# Editing a nanobody against an antibiotic biosynthesis monooxygenase family protein

The target was an antibiotic biosynthesis monooxygenase family protein from Rhodospirillales.

Target sequence: MAIARIWSCRADPKDPDAYPRHFRDKVLPELDTIPGFLGAMLMRRDLDGAIEYTVLTRWVSLDVIRRFTGRDVNAAVVHPDIAVALIDYDQTVTHSEIVEKVWSSR

Starting nanobody, numbered sequentially: QVQLVESGGGLVQAGGSLRLSCAASESIFGDRTMGWFRQAPGPEREFVATISLRGSVTYYRNSVKGRFTISRDNAKNTVYLQMNNMKPEDTAVYYCAAVDGLFKTKAEDFDYWGQGTQVTVSS

The predicted pose of the binder on its target:
């Protein structure tokens, strides 16, 4: 069963593209080098005074995720440069087994 | 026993340049974050630079930014530190290190370490 890893942050509305640009240019290319990374979704929700970004990544196993996280699989992986640009972010991350995945063309 | 081996240390005059190399076995190097740390007299190893698995993300200690460049050659299992415009405060033993996981910058997070190479900057 594939694993979902879910993490969220709150970005400054004055710089709404900082996190998506960081994810696309810096994080995703590194994820693509890890055998067993299955994909990602970057999602946005507007809050009062903040933009919430949520990243869902899909993986073949927890062991593969450790190539991304290191020893503590539950620790957030946040580059210092983007950390100072965010209002805050999840310090710990949850993982869920994907028991059903459905894509619909119609 | 698998090791990281630094080379390229030595004596250089202030304003000069030096390039450090760190050769790793394939089992340590592959798909790992690589980094450089340094230790002057005192108990702490000071973060210098890190480079991500693919090399697309680098991070530097502020005092070396713009002067030092970390790079990697994955075909040779080697990471480099190009040190330009060197200053006396850069004098230290320089250590190569490796770890699983992205964006690690603390010495306590790194699992594999070299023996170190002395760099001395004279005025």
């Amino acid at each position: 069963m594939a694993i979902a890893r879910i993490w969220s942050c709150r970005a400054d509305p004055k710089d709404p593209d900082a996190y998506p640009r960081h994810f696309r240019d810096k994080v995703l290319p590194e994820l693509d080098t890890i055998p067993g990374f299955l994909g990602a979704m970057l999602m946005r929700r507007d809050l009062d005074g903040a933009i919430e970004y949520t990243v869902l990544t899909r993986w073949v196993s927890l062991d593969v995720i450790r190539r991304f996280t290191g020893r503590d699989v539950n620790a957030a992986v946040v580059h210092p440069d983007i950390a100072v640009a965010l209002i805050d972010y999840d310090q710990t991350v949850t993982h869920s087994e994907i028991v059903e995945k459905v894509w619909s063309s119609r | 026993q698998v090791q990281l081996v630094e080379s390229g240390g030595g004596l250089v005059q202030a304003g000069g340049s030096l390039r450090l190399s760190c050769a790793a076995s394939e089992s340590i190097f592959g798909d790992r974050t690589m980094g450089w740390f340094r230790q002057a007299p005192g108990p702490e190893r000071e973060f210098v630079a890190t480079i991500s698995l693919r090399g697309s993300v680098t991070y530097y200690r502020n005092s070396v930014k713009g002067r030092f460049t970390i790079s990697r050659d994955n075909a040779k299992n080697t990471v480099y530190l190009q040190m330009n415009n060197m200053k006396p405060e850069d004098t230290a033993v320089y250590y190569c290190a490796a770890v699983d996981g992205l964006f690690k910058t603390k010495a306590e997070d790194f699992d594999y370490w070299g023996q170190g190479t002395q760099v001395t900057v004279s005025s």

All structures and binding effects here were computed, not measured, and may be mistaken.

## CDR3 and the target's R67–R71 segment

The first trial made the edit G101Y in the binder's CDR3, where the glycine formed a backbone-to-backbone hydrogen bond with target R67. In this variant, the predicted interaction was greatly weakened. No reliable binding pose emerged, perhaps because such a close backbone approach left no room for a ring. The starting design remained the template, the best design so far.

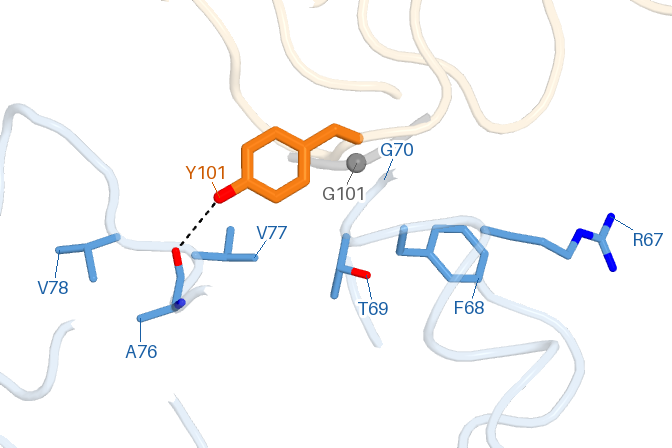
G101Y near target R67, F68 and T69, with the old side chain gray, the new one orange and target residues blue. Each close-up shows one of several predicted models, with close polar atoms joined by dashes; some don't hold up in repeat predictions, and the text doesn't count them.

The next trial combined D31F with G101I. Both original residues bonded to target R67 through their backbones, and D31, in CDR1, also formed a salt bridge with it. After these edits, the binder showed a large loss in predicted affinity and could not be placed with confidence. Lost charge pairing, crowding at position 101, or both could have been responsible.

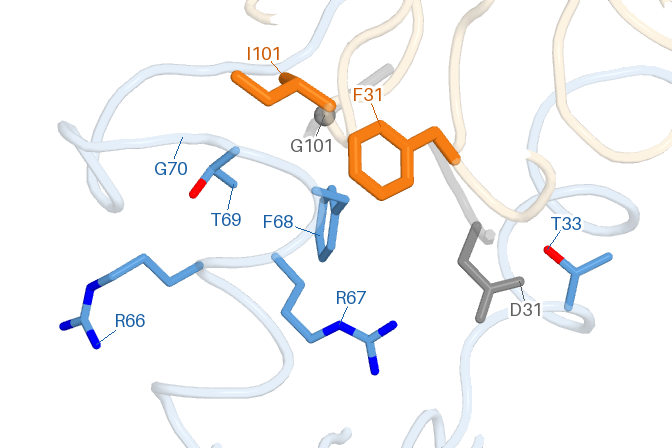
D31F and G101I near target T33, R67 and F68.

D111V replaced a CDR3 aspartate that formed a salt bridge with target R71. The edit sharply weakened predicted binding. The pose became uncertain, suggesting that this charge pair, which valine cannot form, helped to anchor the loop.

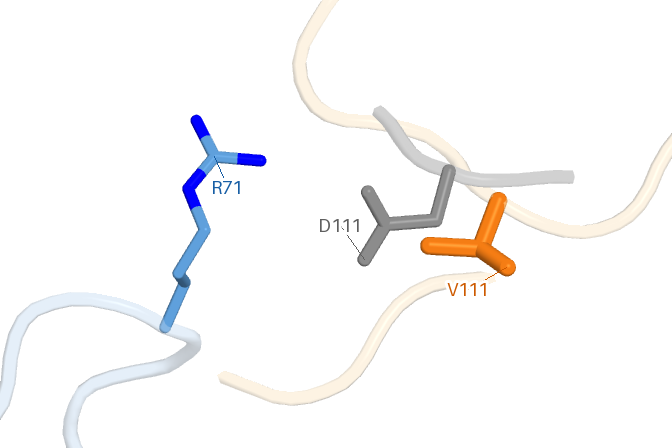
D111V beside target R71.

## The surface around target E30, F68 and H79

One trial joined S56N and Y59W in CDR2 with L102M and F103M in CDR3. S56 had hydrogen-bonded to target E30, and Y59 had rested on target H79, P80 and D81. L102 had touched target E30 and F68, while F103 had covered target V27, V77, V78 and H79. With all of these changed, binding was expected to fall far below the template's. No dependable pose remained, and no single edit could be blamed.

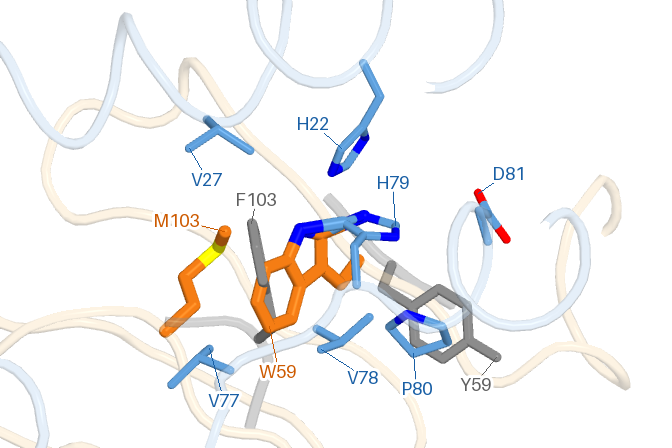
Y59W and F103M near target V27, V77, H79 and P80.

L102F changed only the leucine that lay against target E30 and F68 and shared a backbone hydrogen bond with F68. In this variant, the predicted interaction was strengthened. The phenylalanine kept those contacts and also reached target L31 and I34, while binder T58 gained a backbone hydrogen bond to target H79. The larger ring probably filled this hydrophobic patch more completely. The variant became the template.

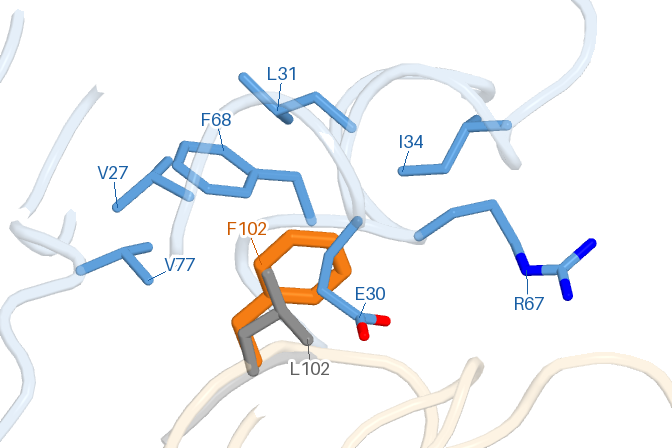
L102F among target E30, L31, I34 and F68.

D31W replaced an aspartate that, in this template, made only a backbone hydrogen bond to target R67. After the edit, predicted affinity was about level with the template's. The tryptophan lay against target T33 and P35, but binder R32 came near the like-charged target R67, and binder T58 lost its bond. Gains and losses may have cancelled, and the edit was not kept.

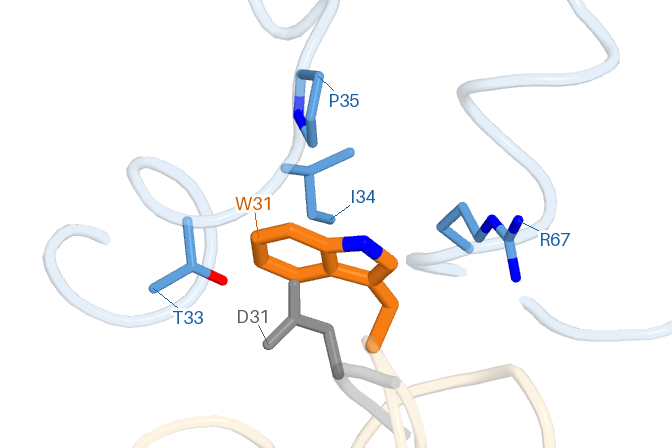
D31W near target T33, P35 and R67.

D100Y and F102I were tried together. D100 had formed a salt bridge with target R67, and F102 had contacted target E30, L31, I34 and F68. The pair greatly weakened predicted binding. Tyrosine touched and hydrogen-bonded to R67 but offered no charge. Isoleucine met target V77 but missed L31 and I34, and binder T58, Y59 and F103 also lost contacts. Either the missing salt bridge or the smaller side chain at 102 could have contributed.

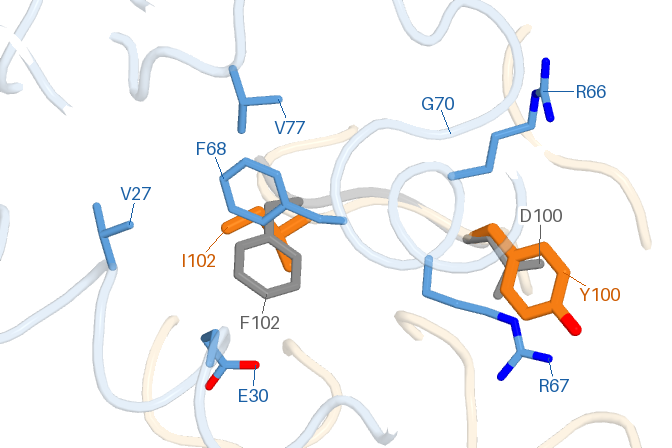
D100Y and F102I near target E30, R67, F68 and V77.

## CDR2 and its neighbouring loops

The next trial made R54S, G55S, T58Q and D109F. R54 had contacted target E30 and T33, and G55 had grazed E30. The backbones of T58 and D109 had bonded to target H79 and R71, respectively. With these edits, binding was expected to decrease steeply. The model settled on no clear pose, so contacts could not identify the cause.

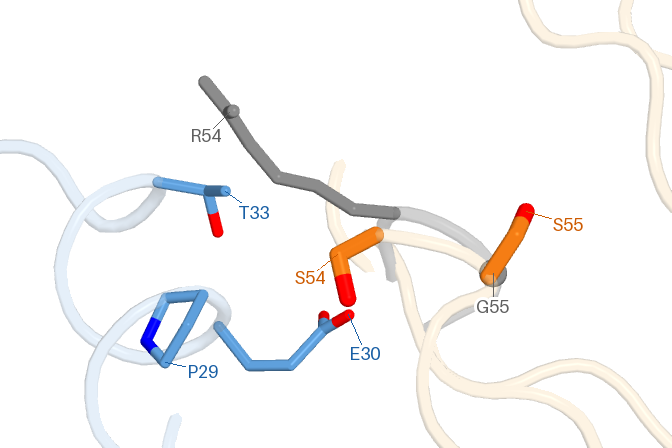
R54S and G55S, laid onto the template's pose, near target P29, E30 and T33.

S52N, R54D, G101N and F102Y followed. S52 and the R54 backbone had hydrogen-bonded to target E30, G101 had paired with target R67, and F102 had occupied the patch around target F68. In this variant, the predicted interaction was much weaker, with no trustworthy pose. An acid near E30, a side chain at 101 and a hydroxyl in a nonpolar site were all plausible liabilities, but none was isolated.

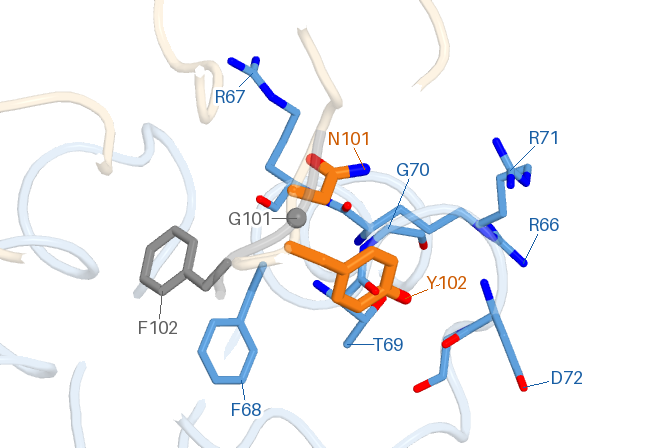
G101N and F102Y, laid onto the template's pose, near target R67, F68 and T69.

Another trial combined D31W, S56I, E108S and D109E. D31 had bonded through its backbone to target R67, as had E108 and D109 to target R71. S56 had bonded to target E30 through both backbone and hydroxyl. After these edits, the binder showed a gain in predicted affinity.

I56 kept the backbone bond and lay along target K26, P29 and E30, while W31 touched target P35 and R67. S108 still bonded to R71, which E109 only brushed. Binder G55 gained a backbone bond to E30, and binder V57 reached target H79. Added nonpolar contact may have outweighed the lost hydrogen bonds, although the credit could not be divided. All four edits entered the template.

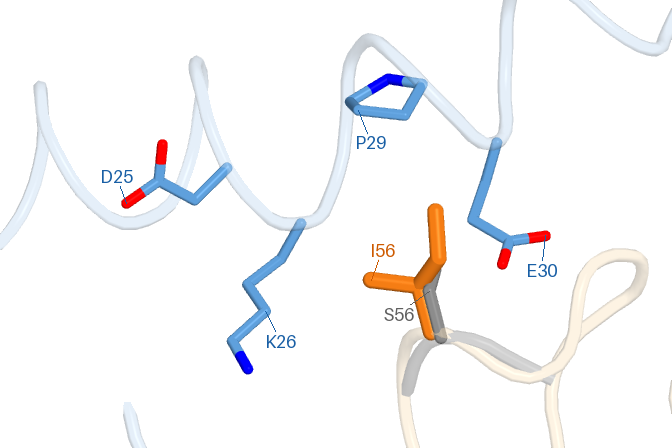
S56I beside target K26, P29 and E30.

Y59L replaced the tyrosine lying across target H79, P80 and D81. The edit strengthened predicted binding. Leucine retained H79 and P80, and binder L53 now touched target I34, although binder V57 and F103 lost contact with target H79 and V27, respectively. The smaller side chain may have let CDR2 settle differently, but the contacts did not clearly explain the gain. Y59L was carried forward.

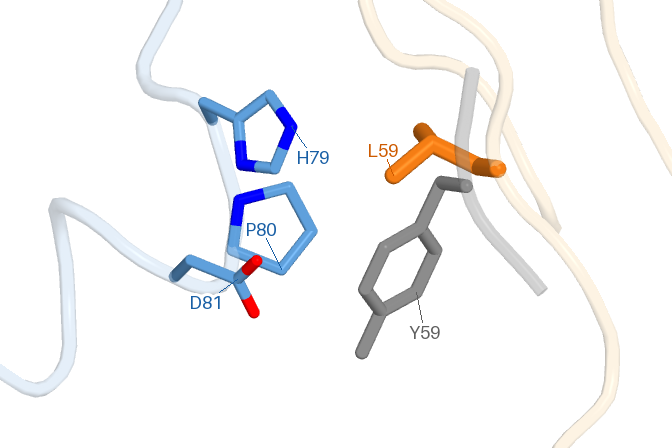
Y59L beside target H79, P80 and D81.

## Contacts along the target's E30 and R67 helices

G101N, now alone, replaced the glycine paired with the backbone of target R67. With asparagine there, binding was expected to drop far below the template's. No convincing pose was found. Since a modest polar residue fared as badly as tyrosine, the position probably needed glycine's small size or its unusual backbone freedom.

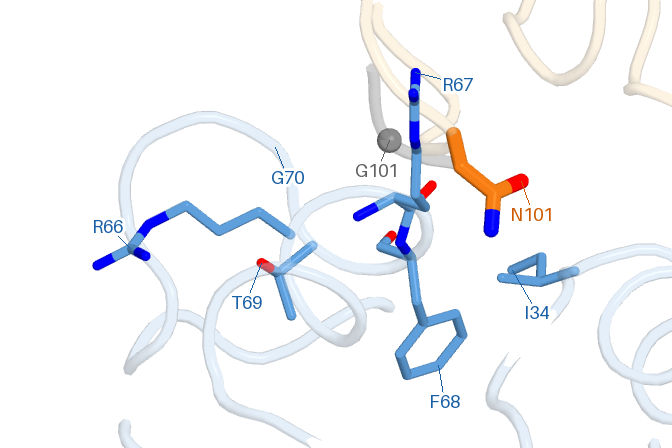
G101N, laid onto the template's pose, near target R67 and F68.

V57P altered a CDR2 valine that leaned on target K26. In this variant, the predicted interaction was greatly weakened. Proline touched target E30 instead, and binder I56 lost its packing there, although binder W31 made contact with target R67. Proline's rigid backbone may have disturbed the fit of CDR2 against the helix.

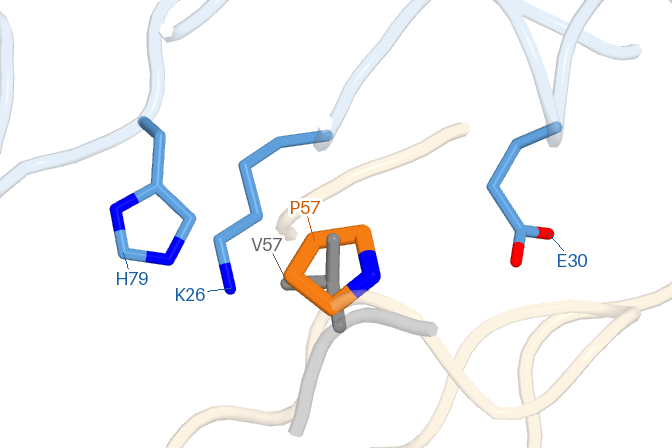
V57P near target K26, E30 and H79.

G55N and F102K changed a glycine whose backbone bonded to target E30 and the ring seated among target E30, L31, I34 and F68. After these edits, the binder showed a large loss in predicted affinity, and its placement was uncertain. Burying a lysine charge would probably be costly, but G55N may also have contributed.

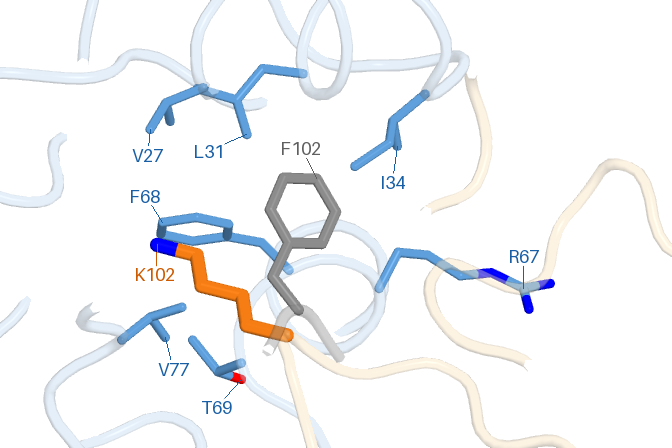
F102K, laid onto the template's pose, near target L31, I34 and F68.

## The rim and centre of the interface

G30S in CDR1 and V99A in CDR3 changed residues with no consistent target contact in the template. Together they strengthened predicted binding. S30 only skimmed target R67, and A99 made no stable contact, so the interface offered little explanation. An effect on loop shape was possible. Both edits joined the template.

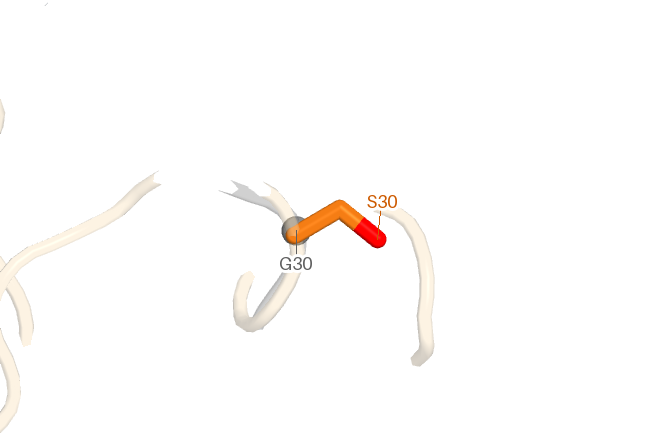
G30S, with no target residue close enough to be drawn.

F102L and F103L replaced adjacent rings, the first against target E30, L31, I34 and F68, the second against target V77, V78 and H79. With both leucines in place, binding was expected to decrease greatly. L103 kept its partners, but L102 retained only F68. Binder G55 lost its bond to E30, while binder S30 and W31 gained backbone bonds to target R67. Poorer filling at 102 would agree with the earlier L102F result, though a cost from F103L could not be excluded.

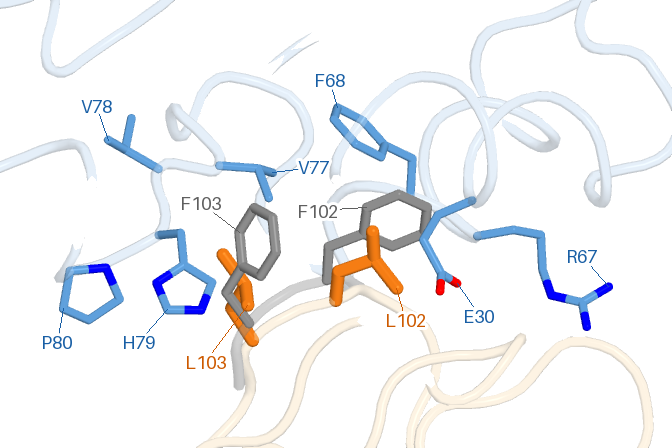
F102L and F103L near target E30, F68, V77 and H79.

S108D replaced a serine whose backbone hydrogen-bonded to target R71. In this variant, the predicted interaction was essentially preserved. The bond persisted, as it had with glutamate and serine, suggesting that the side chain mattered little. The template kept S108.

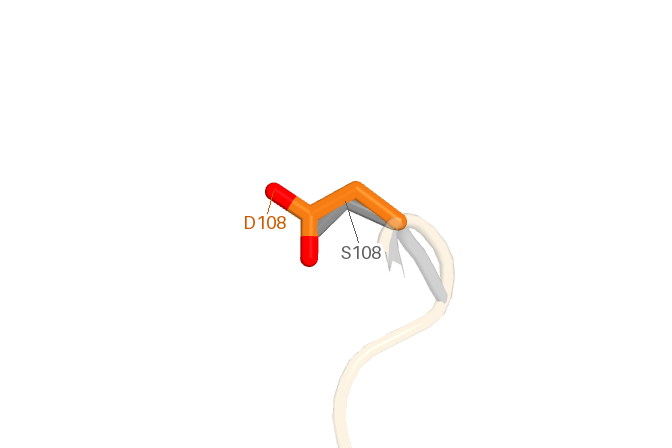
S108D, with no target residue near enough to be shown.

G101A and F102P changed the residues whose backbones paired with target R67 and F68, including the ring that reached target L31 and I34. After these edits, predicted affinity fell far below the template's, and no credible pose remained. Proline lacks both an aromatic ring and an amide hydrogen, and even alanine may have crowded position 101, so either edit could have been responsible.

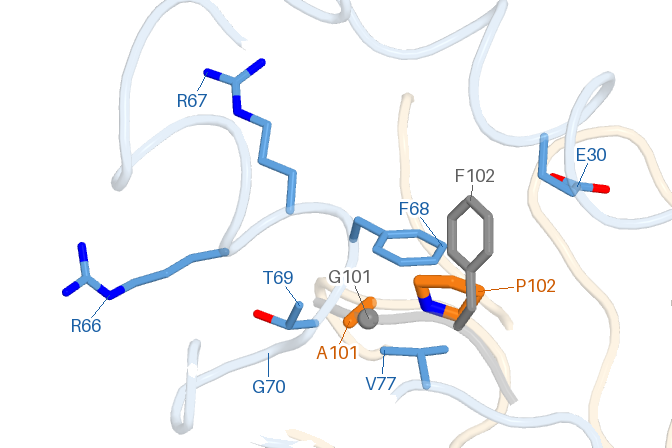
G101A and F102P near target E30, R67 and F68.

## The interface as a whole

The best design carried G30S, D31W, S56I, Y59L, V99A, L102F, E108S and D109E, and was predicted to bind far better than the starting nanobody.

Final sequence: QVQLVESGGGLVQAGGSLRLSCAASESIFSWRTMGWFRQAPGPEREFVATISLRGIVTLYRNSVKGRFTISRDNAKNTVYLQMNNMKPEDTAVYYCAAADGFFKTKASEFDYWGQGTQVTVSS

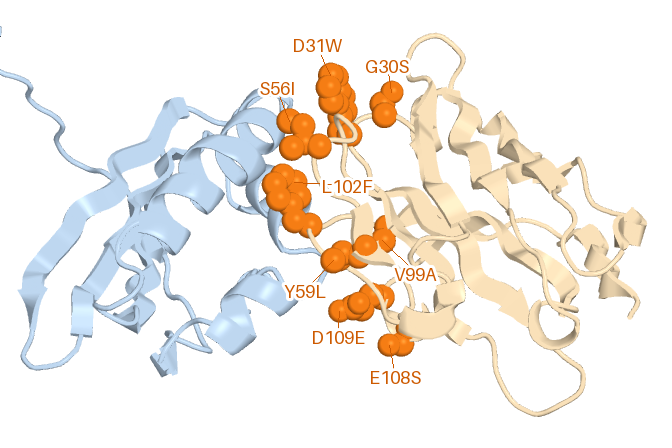
The final complex, with the target pale blue, the binder pale orange and side chains that differ from the start as orange spheres.

The predictions favored a CDR3 that paired its backbone with target R67 and F68, using glycine at 101 and phenylalanine at 102 to reach target L31 and I34. Beside them, hydrophobic F103 covered target V77 to H79, and the acidic D100 and D111 met target R67 and R71. Of these last three binder positions, only 111 was tested alone.

In CDR2, the favored arrangement surrounded target E30 with hydrogen bonds from S52 and the backbone of residues 53 to 56. Aliphatic side chains at 56 and 57 lay against the target helix at K26, and leucine was preferred to tyrosine at 59. Binder positions 31 and 108 tolerated quite different side chains.

The predictions argued against replacing G101, removing the acid at 111 or placing proline at 57. Smaller, polar or charged replacements for F102 also appeared best avoided, although each was tried alongside other edits.